# Designing a minibinder for a Deinococcus Mov34/MPN/PAD-1 family protein

The target is a Mov34/MPN/PAD-1 family protein from Deinococcus: MLTTMNRFVQRCRQDQEAGGMLIGHHPLASDDIILDRLTTPQPADRRRRYRFERDQVAHQVLLNAEWKKSDQKRTYVGEWHTHPEDSPSPSSLDLDSWLKAVSCTPYHGPGLLFIIVGRRKTRVWFGCIGRTEFTMILELPTGGSDGSTERNRKRTDTSHSQG

The starting minibinder is: MEEEEEEEELVIRVYIRGDKPYVEIRLSKDKVIVIEREIKRDENGREVVRNYLQLRTIDDGRYKRISQIFEYLEEDDEGKEKFLRFIDELLRE

Predicted complex (target, then binder):
């Protein structure tokens, strides 16, 4: 999972934001959220340097497949996307999107997770269902940000976008 | 070949009674990293955030506690960078 998100890190100026759904489950009799799967950018998504807009239908199809494979245990648990800066913070548009998610999502546990993958830091926020506050609960190093930089990355994701 | 999905698992536990949240990352079937953020107020009412990392061994489905390995204050930039490098090395294993 972390490795999958790290493949989409915006290391070059032409790299566009990527993102998707977070998919996981809730252990019985617990407030735990176990993050198992994620969706990745789909052809129908709108991607820009500073904005990622997930196509609802395309990602819902992927979510439904995971739900069926897991004997109806895997469900939507949040969202992820990349930012081009080193230490990411949510934009006002990100916060509006997160507020919609925690307000409109049927109850699936204590709340939702929101991950932003920056060039050096990956940060996780928690938003409680029915609340308007988001708390950063985790900060990790972004993979591939060490001294062994691979400079020969292909620029295959050239879809035009602005974040 | 989805070996990564069983070796890297995020468990987000939210304590209902205002306890600090923590995150588990599974390194192998018998080892986990626990990362916690502790938010407290000092004698001046200022918010102080401490970050902790523990490496724990799982034995027969139960945690064996390993001593706290690393802690730093949120405003300590050097401590944070060392902590993040240590996590990065553990995740590369």
């Amino acid at each position: 999972m972390l490795t999958t998100m790290n493949r989409f890190v915006q290391r070059c100026r032409q790299d566009q934001e990527a993102g998707g759904m977070l998919i996981g489950h809730h252990p019985l009799a617990s407030d735990d959220i176990i993050l198992d799967r994620l969706t990745t950018p789909q052809p129908a998504d709108r991607r820009r340097r500073y904005r990622f807009e997930r196509d609802q239908v395309a990602h819902q199809v992927l979510l439904n497949a995971e739900w069926k494979k897991s004997d109806q245990k895997r469900t939507y648990v949040g969202e992820w996307h990349t930012h081009p800066e080193d230490s990411p913070s949510p934009s006002s548009l990100d916060l509006d999107s997160w507020l919609k998610a925690v307000s409109c999502t049927p109850y699936h546990g204590p709340g939702l997770l929101f991950i932003i993958v920056g060039r050096r830091k990956t940060r996780v926020w928690f938003g409680c269902i029915g609340r308007t506050e988001f708390t950063m609960i985790l900060e990790l190093p972004t993979g591939g940000s060490d001294g062994s930089t691979e400079r020969n990355r292909k620029r295959t994701d050239t879809s035009h976008s602005q974040g | 070949m989805e070996e990564e999905e069983e070796e890297e698992e995020l468990v987000i536990r939210v304590y209902i009674r205002g306890d600090k949240p923590y995150v588990e990352i599974r390194l192998s079937k018998d080892k986990v990293i626990v990362i916690e953020r502790e938010i407290k107020r000092d004698e001046n009412g200022r918010e102080v955030v401490r970050n902790y990392l523990q490496l724990r061994t799982i034995d027969d489905g139960r945690y064996k506690r390993i001593s706290q390995i690393f802690e730093y204050l949120e405003e300590d930039d050097e401590g944070k960078e060392k902590f993040l490098r240590f996590i990065d090395e553990l995740l590369r294993e």

Every structure and binding outcome here is a prediction from a modeled interface, not a measurement.

## Trial 1

The binder takes glutamate 4 to tyrosine, glutamate 5 to threonine, isoleucine 12 to lysine and arginine 37 to lysine. Glu4 has no steady contact, Glu5 pairs with the target's own Arg37, and Ile12 grazes target Ile33. Binder Arg37 hydrogen-bonds to target Met136's backbone and rests against it and Ile137. Is the variant predicted to outperform the parent sequence, our best design so far?

No, it falls far short, with no reliable placement. Burying a charge at 12 or losing either polar link could be responsible.

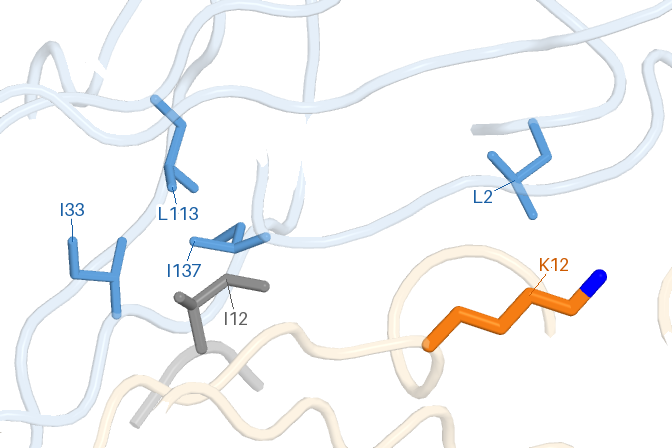
Isoleucine 12 to lysine near target Leu2, Ile33 and Leu113, with the old side chain gray, the new one orange and target residues blue. Only one of the repeated predictions is pictured each time, with dashes for its possible hydrogen bonds; the text counts only contacts that most of the models share.

## Trial 2

Next come valine 14 to alanine and lysine 80 to arginine. Val14 brushes target Asp31, while Lys80 forms a salt bridge with target Glu139. How does the variant stack up in predicted binding?

Behind the parent sequence, and its position is uncertain. Arginine keeps the charge, so the contacts offer no clear explanation.

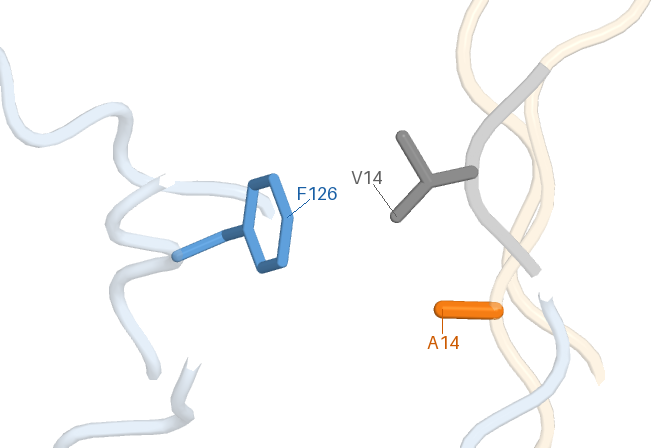
Valine 14 to alanine, with target Phe126.

## Trial 3

Now valine 14 to alanine joins valine 11 to isoleucine, proline 21 to serine and leucine 91 to methionine. Val11, Val14 and Leu91 only skim target Ile34, Asp31 and Leu2 respectively, and Pro21 lies against Ile137. Which should bind more tightly, variant or parent?

The variant, whose mutations all carry forward. The binder shifts, and Ala14 makes a backbone hydrogen bond with target Ile33 while touching Leu113. Ser21 keeps Ile137, and Ile11 and Met91 remain marginal. Binder Leu10, Ile12 and Leu84 gain target Leu2, Leu35 and Glu139 respectively. A small residue at 14 may let the strands approach, though no mutation is isolated.

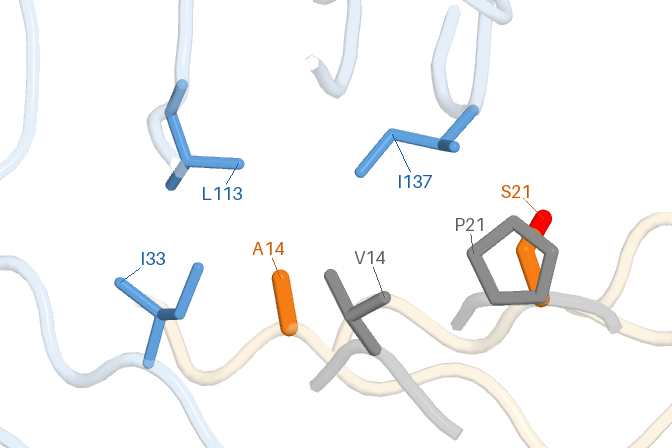
Valine 14 to alanine and proline 21 to serine, with target Ile33, Leu113 and Ile137.

## Trial 4

Consider isoleucine 11 to alanine, serine 21 to valine, isoleucine 25 to glutamate and arginine 37 to lysine. Ile11 grazes the target's Ile34 to Asp36, Ser21 meets Ile137, Ile25 meets Leu138 and Leu140, and Arg37 holds Met136. Would we expect a firmer grip?

No, a far looser one, with no dependable pose. Glutamate is probably a poor neighbor for those leucines, and Arg37 is again missing.

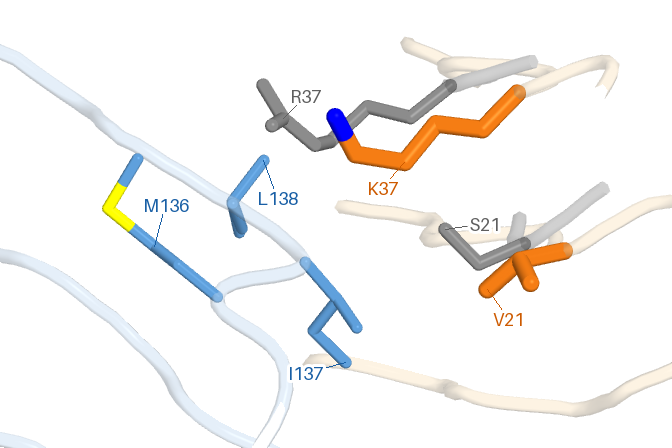
Arginine 37 to lysine and serine 21 to valine, beside target Met136, Ile137 and Leu138.

## Trial 5

Here we have glutamate 7 to phenylalanine, isoleucine 12 to tyrosine, tyrosine 15 to phenylalanine and isoleucine 16 to valine. Glu7 has no lasting partner. Ile12 touches target Met1, Leu2 and Leu35, pairing backbones with Leu35, while Tyr15 touches Asp32 and Ile16 touches Phe126. Is it correct to predict an improvement?

No, the variant does far worse and cannot be placed with confidence. A ring at 12 may crowd the paired strands.

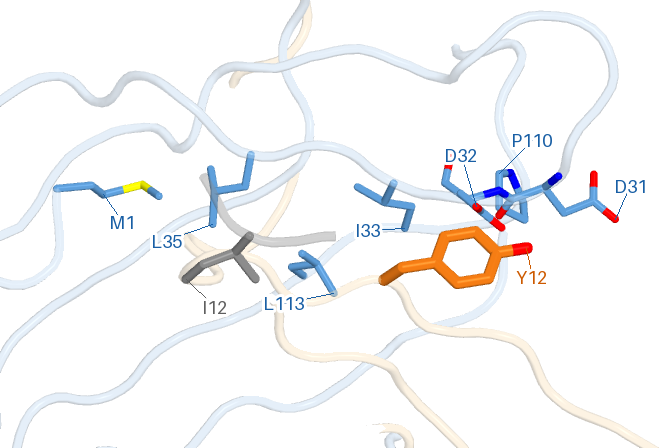
Isoleucine 12 to tyrosine, near target Met1, Ile33 and Leu35.

## Trial 6

Take isoleucine 35 to leucine and aspartate 88 to asparagine. The binder's Ile35 sits against target Leu138, and its helical Asp88 against Pro141. Where does modeled binding stand?

Far behind the parent sequence, without a convincing pose. Isoleucine's branching suits strands and may matter here, but such mild changes leave the loss largely unexplained.

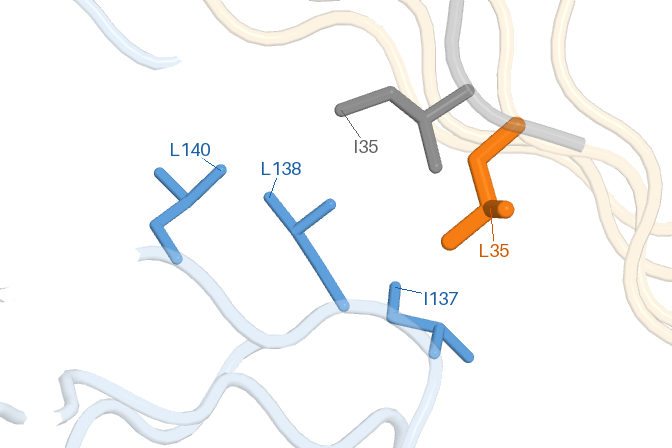
Isoleucine 35 to leucine, facing target Ile137, Leu138 and Leu140.

## Trial 7

The mutations are isoleucine 12 to leucine, arginine 17 to lysine, arginine 37 to glutamine and leucine 84 to phenylalanine. On the target, Ile12 pairs with Leu35, Arg17 bridges to Asp32, Arg37 holds Met136, and Leu84 nestles among Lys121, Glu139, Leu140 and Pro141. Which sequence is predicted to bind more tightly?

The parent, by far, and the variant finds no settled position. Glutamine may lack the reach needed at 37, and phenylalanine may fit poorly at 84.

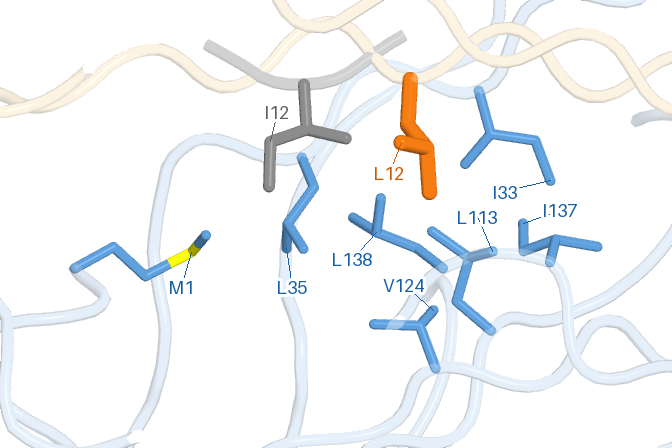
Isoleucine 12 to leucine, near target Met1, Leu35 and Leu113.

## Trial 8

What about alanine 14 to serine, tyrosine 15 to lysine, isoleucine 35 to proline and arginine 37 to alanine? The old residues meet target Ile33 and Leu113, Asp32, Leu138, and Met136 and Ile137, in that order. Should the target be held more firmly?

No, much less firmly, with no trustworthy placement. Proline lacks a backbone NH and may disrupt the binder's sheet, while alanine cannot replace arginine's hydrogen bond.

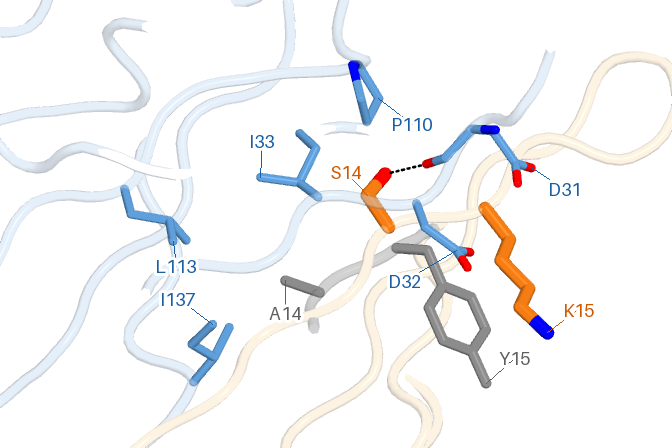
Alanine 14 to serine and tyrosine 15 to lysine, near target Asp32, Ile33 and Leu113.

## Trial 9

We turn to leucine 10 to tyrosine, valine 23 to isoleucine, glutamate 81 to lysine and aspartate 88 to glutamate. Leu10 touches target Leu2, Val23 touches Ile137 and Leu138, Glu81 forms a salt bridge with Lys121, and Asp88 meets Pro141. Does the prediction favor this variant?

No, it underperforms badly. Ile23 and Glu88 keep their partners, but Tyr10 leaves target Leu2 and merely brushes Ile34 to Asp36. Lys81 makes no steady contact, plausibly because target Lys121 repels it. Either loss could explain the drop.

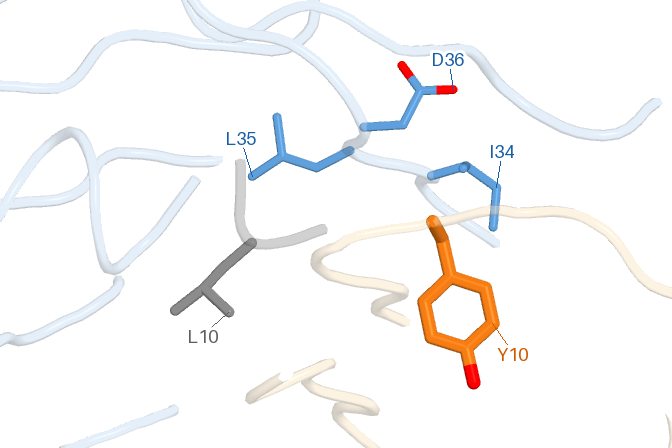
Leucine 10 to tyrosine, beside target Ile34, Leu35 and Asp36.

## Trial 10

Pair leucine 10 to tyrosine with arginine 37 to glutamine, altering the contacts with target Leu2 and with Met136 and Ile137. How does predicted binding compare?

It trails far behind, and the pose is unresolved. Both mutations appeared in earlier poor variants, so either tyrosine's bulk or glutamine's shorter reach may be at fault.

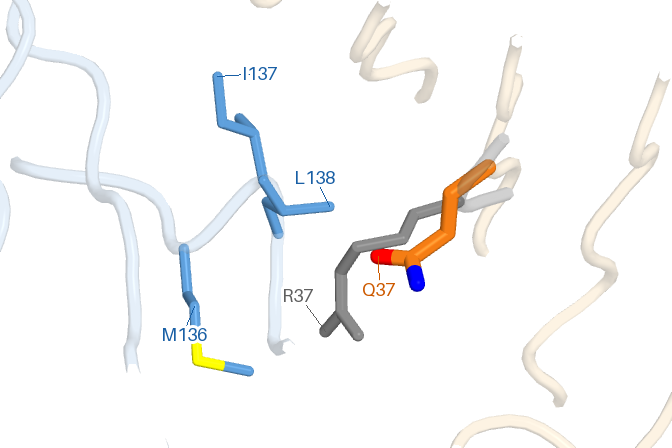
Arginine 37 to glutamine, beside target Met136, Ile137 and Leu138.

## Trial 11

Next are alanine 14 to lysine and isoleucine 87 to valine. Ala14 lies against target Ile33 and Leu113, and Ile87 against Leu140 and Pro141. Which do we expect to bind better, parent or variant?

The parent, by a wide margin, with the variant's placement in doubt. A long, charged chain probably suits the hydrophobic space at 14 poorly, and valine may underfill 87.

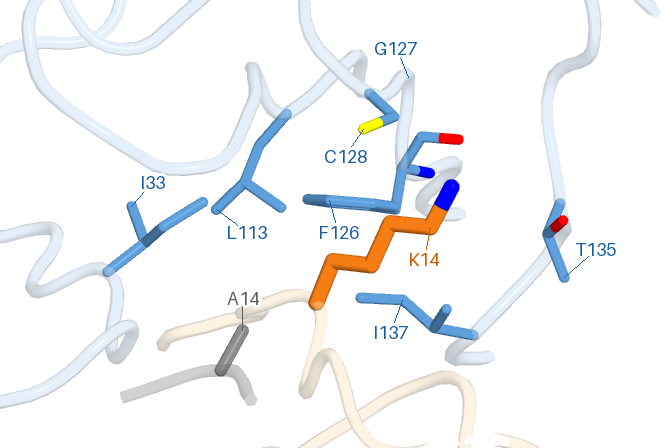
Alanine 14 to lysine, near target Ile33, Leu113 and Phe126.

## Trial 12

Suppose we combine arginine 37 to lysine with leucine 84 to phenylalanine. Arg37 bonds to target Met136, and Leu84 sits between Lys121 and the stretch from Glu139 to Pro141. Is binding predicted to be firmer?

No, far weaker, and no reliable pose emerges. Lysine keeps the charge but lacks arginine's flat hydrogen-bonding group, and the rigid ring may not fit. Their effects cannot be separated.

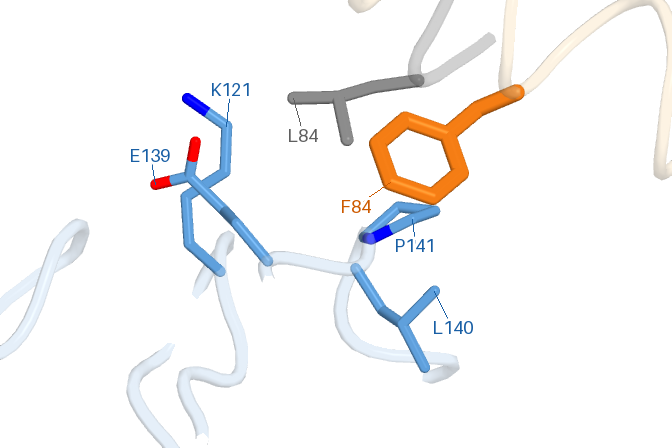
Leucine 84 to phenylalanine, among target Lys121, Glu139, Leu140 and Pro141.

## Trial 13

On the binder's helix come leucine 84 to isoleucine and aspartate 88 to valine, both at positions touching target Pro141. Should this variant outperform the parent sequence?

No, predicted binding is far poorer and the placement unclear. Both new side chains branch close to the backbone, which helices tend to dislike.

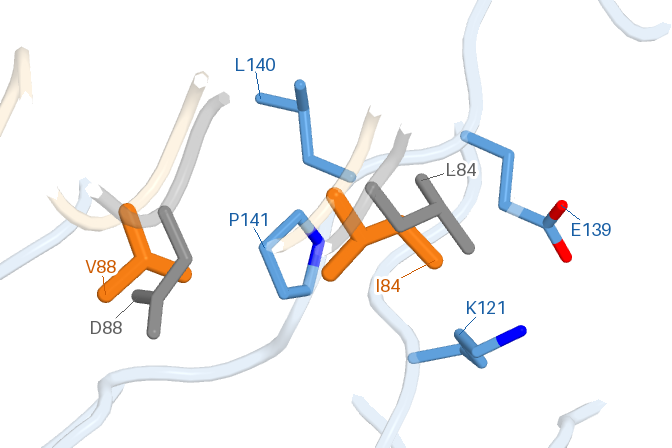
Leucine 84 to isoleucine and aspartate 88 to valine, with target Lys121, Leu140 and Pro141.

## Trial 14

Now take isoleucine 12 to leucine, isoleucine 16 to leucine, leucine 84 to methionine and arginine 92 to tyrosine. Ile12 pairs with target Leu35, Ile16 touches Phe126, Leu84 lies by Leu140, and Arg92 has no steady partner. How does the variant fare in the model?

Far behind, with no credible pose. The contacting positions stay hydrophobic, so shape may matter, but the cause is unclear.

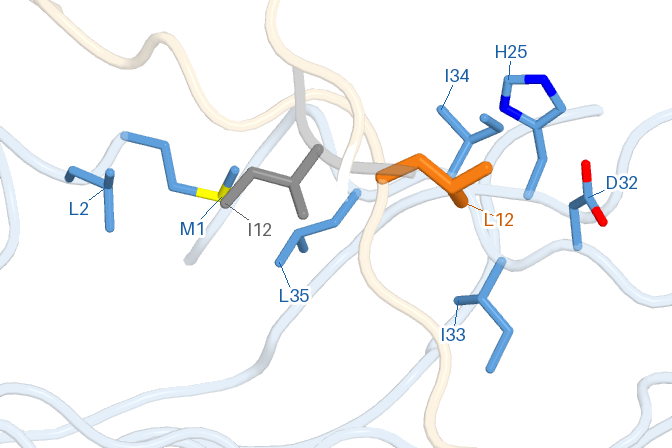
Isoleucine 12 to leucine, near target Met1, Leu2 and Leu35.

## Trial 15

This trial brings glutamate 7 to aspartate, glutamate 9 to proline, isoleucine 12 to phenylalanine and isoleucine 35 to histidine. Glu7 has no regular contact, Glu9 skims target Met1, Asp36 and Arg37, Ile12 meets Leu35, and binder Ile35 meets Leu138. Which sequence has the tighter computed binding?

The parent, by far, and the variant cannot be reliably positioned. A ring at 12 is again suspect, as is polar histidine against target Leu138.

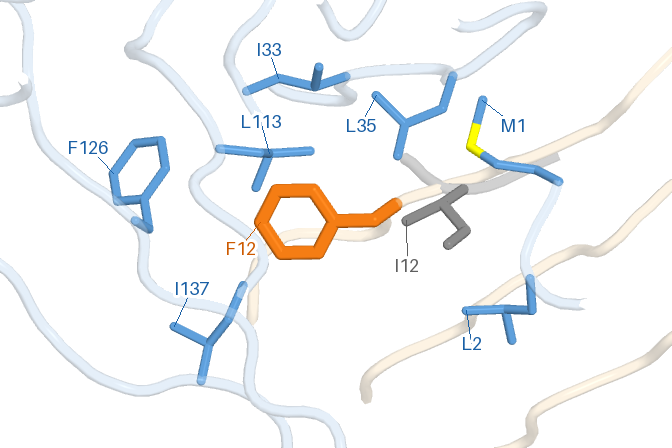
Isoleucine 12 to phenylalanine, near target Leu2, Leu35 and Leu113.

## Trial 16

Consider isoleucine 12 to leucine with aspartate 88 to lysine. Ile12 touches target Met1, Leu2 and Leu35, and Asp88 touches Pro141. Is the target expected to be bound more firmly?

Yes, and both mutations carry forward. Leu12 keeps its backbone bond and contact with target Leu35 but lets go of Met1 and Leu2. Lys88 still meets Pro141, perhaps helped by its long hydrocarbon stem, though the contacts do not explain the gain. Leu12 is evidently acceptable, so the losses in trials 7 and 14 probably involve its companions.

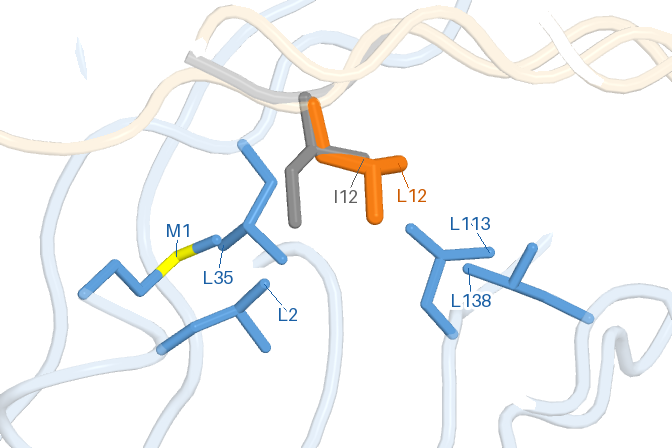
Isoleucine 12 to leucine, with target Met1, Leu2 and Leu35.

## Trial 17

Here the mutations are isoleucine 16 to valine and leucine 84 to tyrosine. Ile16 rests on target Phe126, and Leu84 meets Lys121 and Glu139 to Pro141. Is it correct to predict a gain?

No, the variant underperforms. Val16 adds target Ile137, and Tyr84 hydrogen-bonds to Arg120's backbone. But the binder shifts, and Tyr84 loses target Leu140. Binder Lys80 leaves both Glu139 and the like-charged Arg123. The new hydrogen bond may not repay the lost packing.

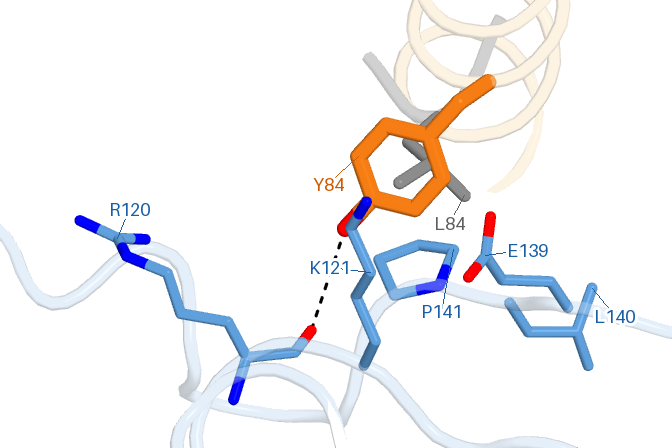
Leucine 84 to tyrosine, with target Arg120, Lys121 and Leu140.

## Trial 18

Take glutamate 9 to glutamine and leucine 10 to serine. Glu9 only grazes the target's Arg37, and Leu10 lies against its Leu2. How does this variant stack up in predicted binding?

Ahead of the parent sequence, so both mutations stay. The pose shifts, and Gln9's backbone hydrogen-bonds with target Met1, Leu2 and Thr3, while Ser10 bonds to Met1's backbone. Binder Ile11 now settles against target Leu2, Leu35 and Leu138. A smaller residue at 10 may let the chains align, though the credit belongs to the pair.

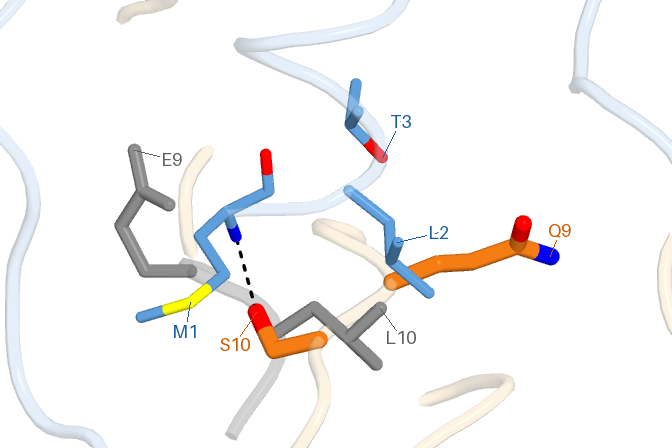
Glutamate 9 to glutamine and leucine 10 to serine, with target Met1, Leu2 and Thr3.

## What the target wants

Trial 18 gives the best design, with a confidently modeled interface and predicted binding far better than at the start: MEEEEEEEQSILRAYIRGDKSYVEIRLSKDKVIVIEREIKRDENGREVVRNYLQLRTIDDGRYKRISQIFEYLEEDDEGKEKFLRFIKELMRE

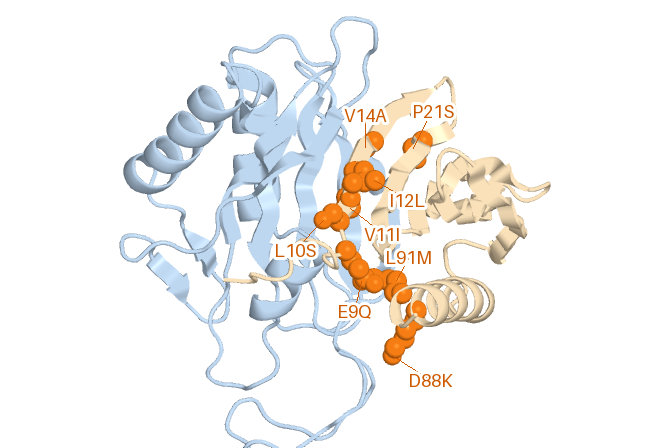
The final complex, with the target pale blue, the binder pale orange and side chains that differ from the start as orange spheres.

The predictions favor backbone pairing along the binder's first strand and the loop before it. Gln9 and a small, polar Ser10 meet the target's first residues, Leu12 pairs with target Leu35, and a small Ala14 with target Ile33. Beside them, binder Arg13 and Arg17 form salt bridges with target Asp32.

They also favor aliphatic side chains over the target's hydrophobic surface. Binder Ile11, Val23, Ile25 and Ile35 surround target Leu138, Ile16 covers Phe126, and Leu84 and Ile87 cover Leu140, with Lys88 and Met91 against Pro141. Binder Arg37 reaches the backbone of target Met136, and an acidic Glu81 complements target Lys121.

The predictions argue against rings at binder positions 10, 12 and 84, charges at 12, 14 and 25, lysine at 81, and replacing Ile35, Arg37 or Leu84 even with similar residues. Since every trial combines mutations, these warnings remain inferences.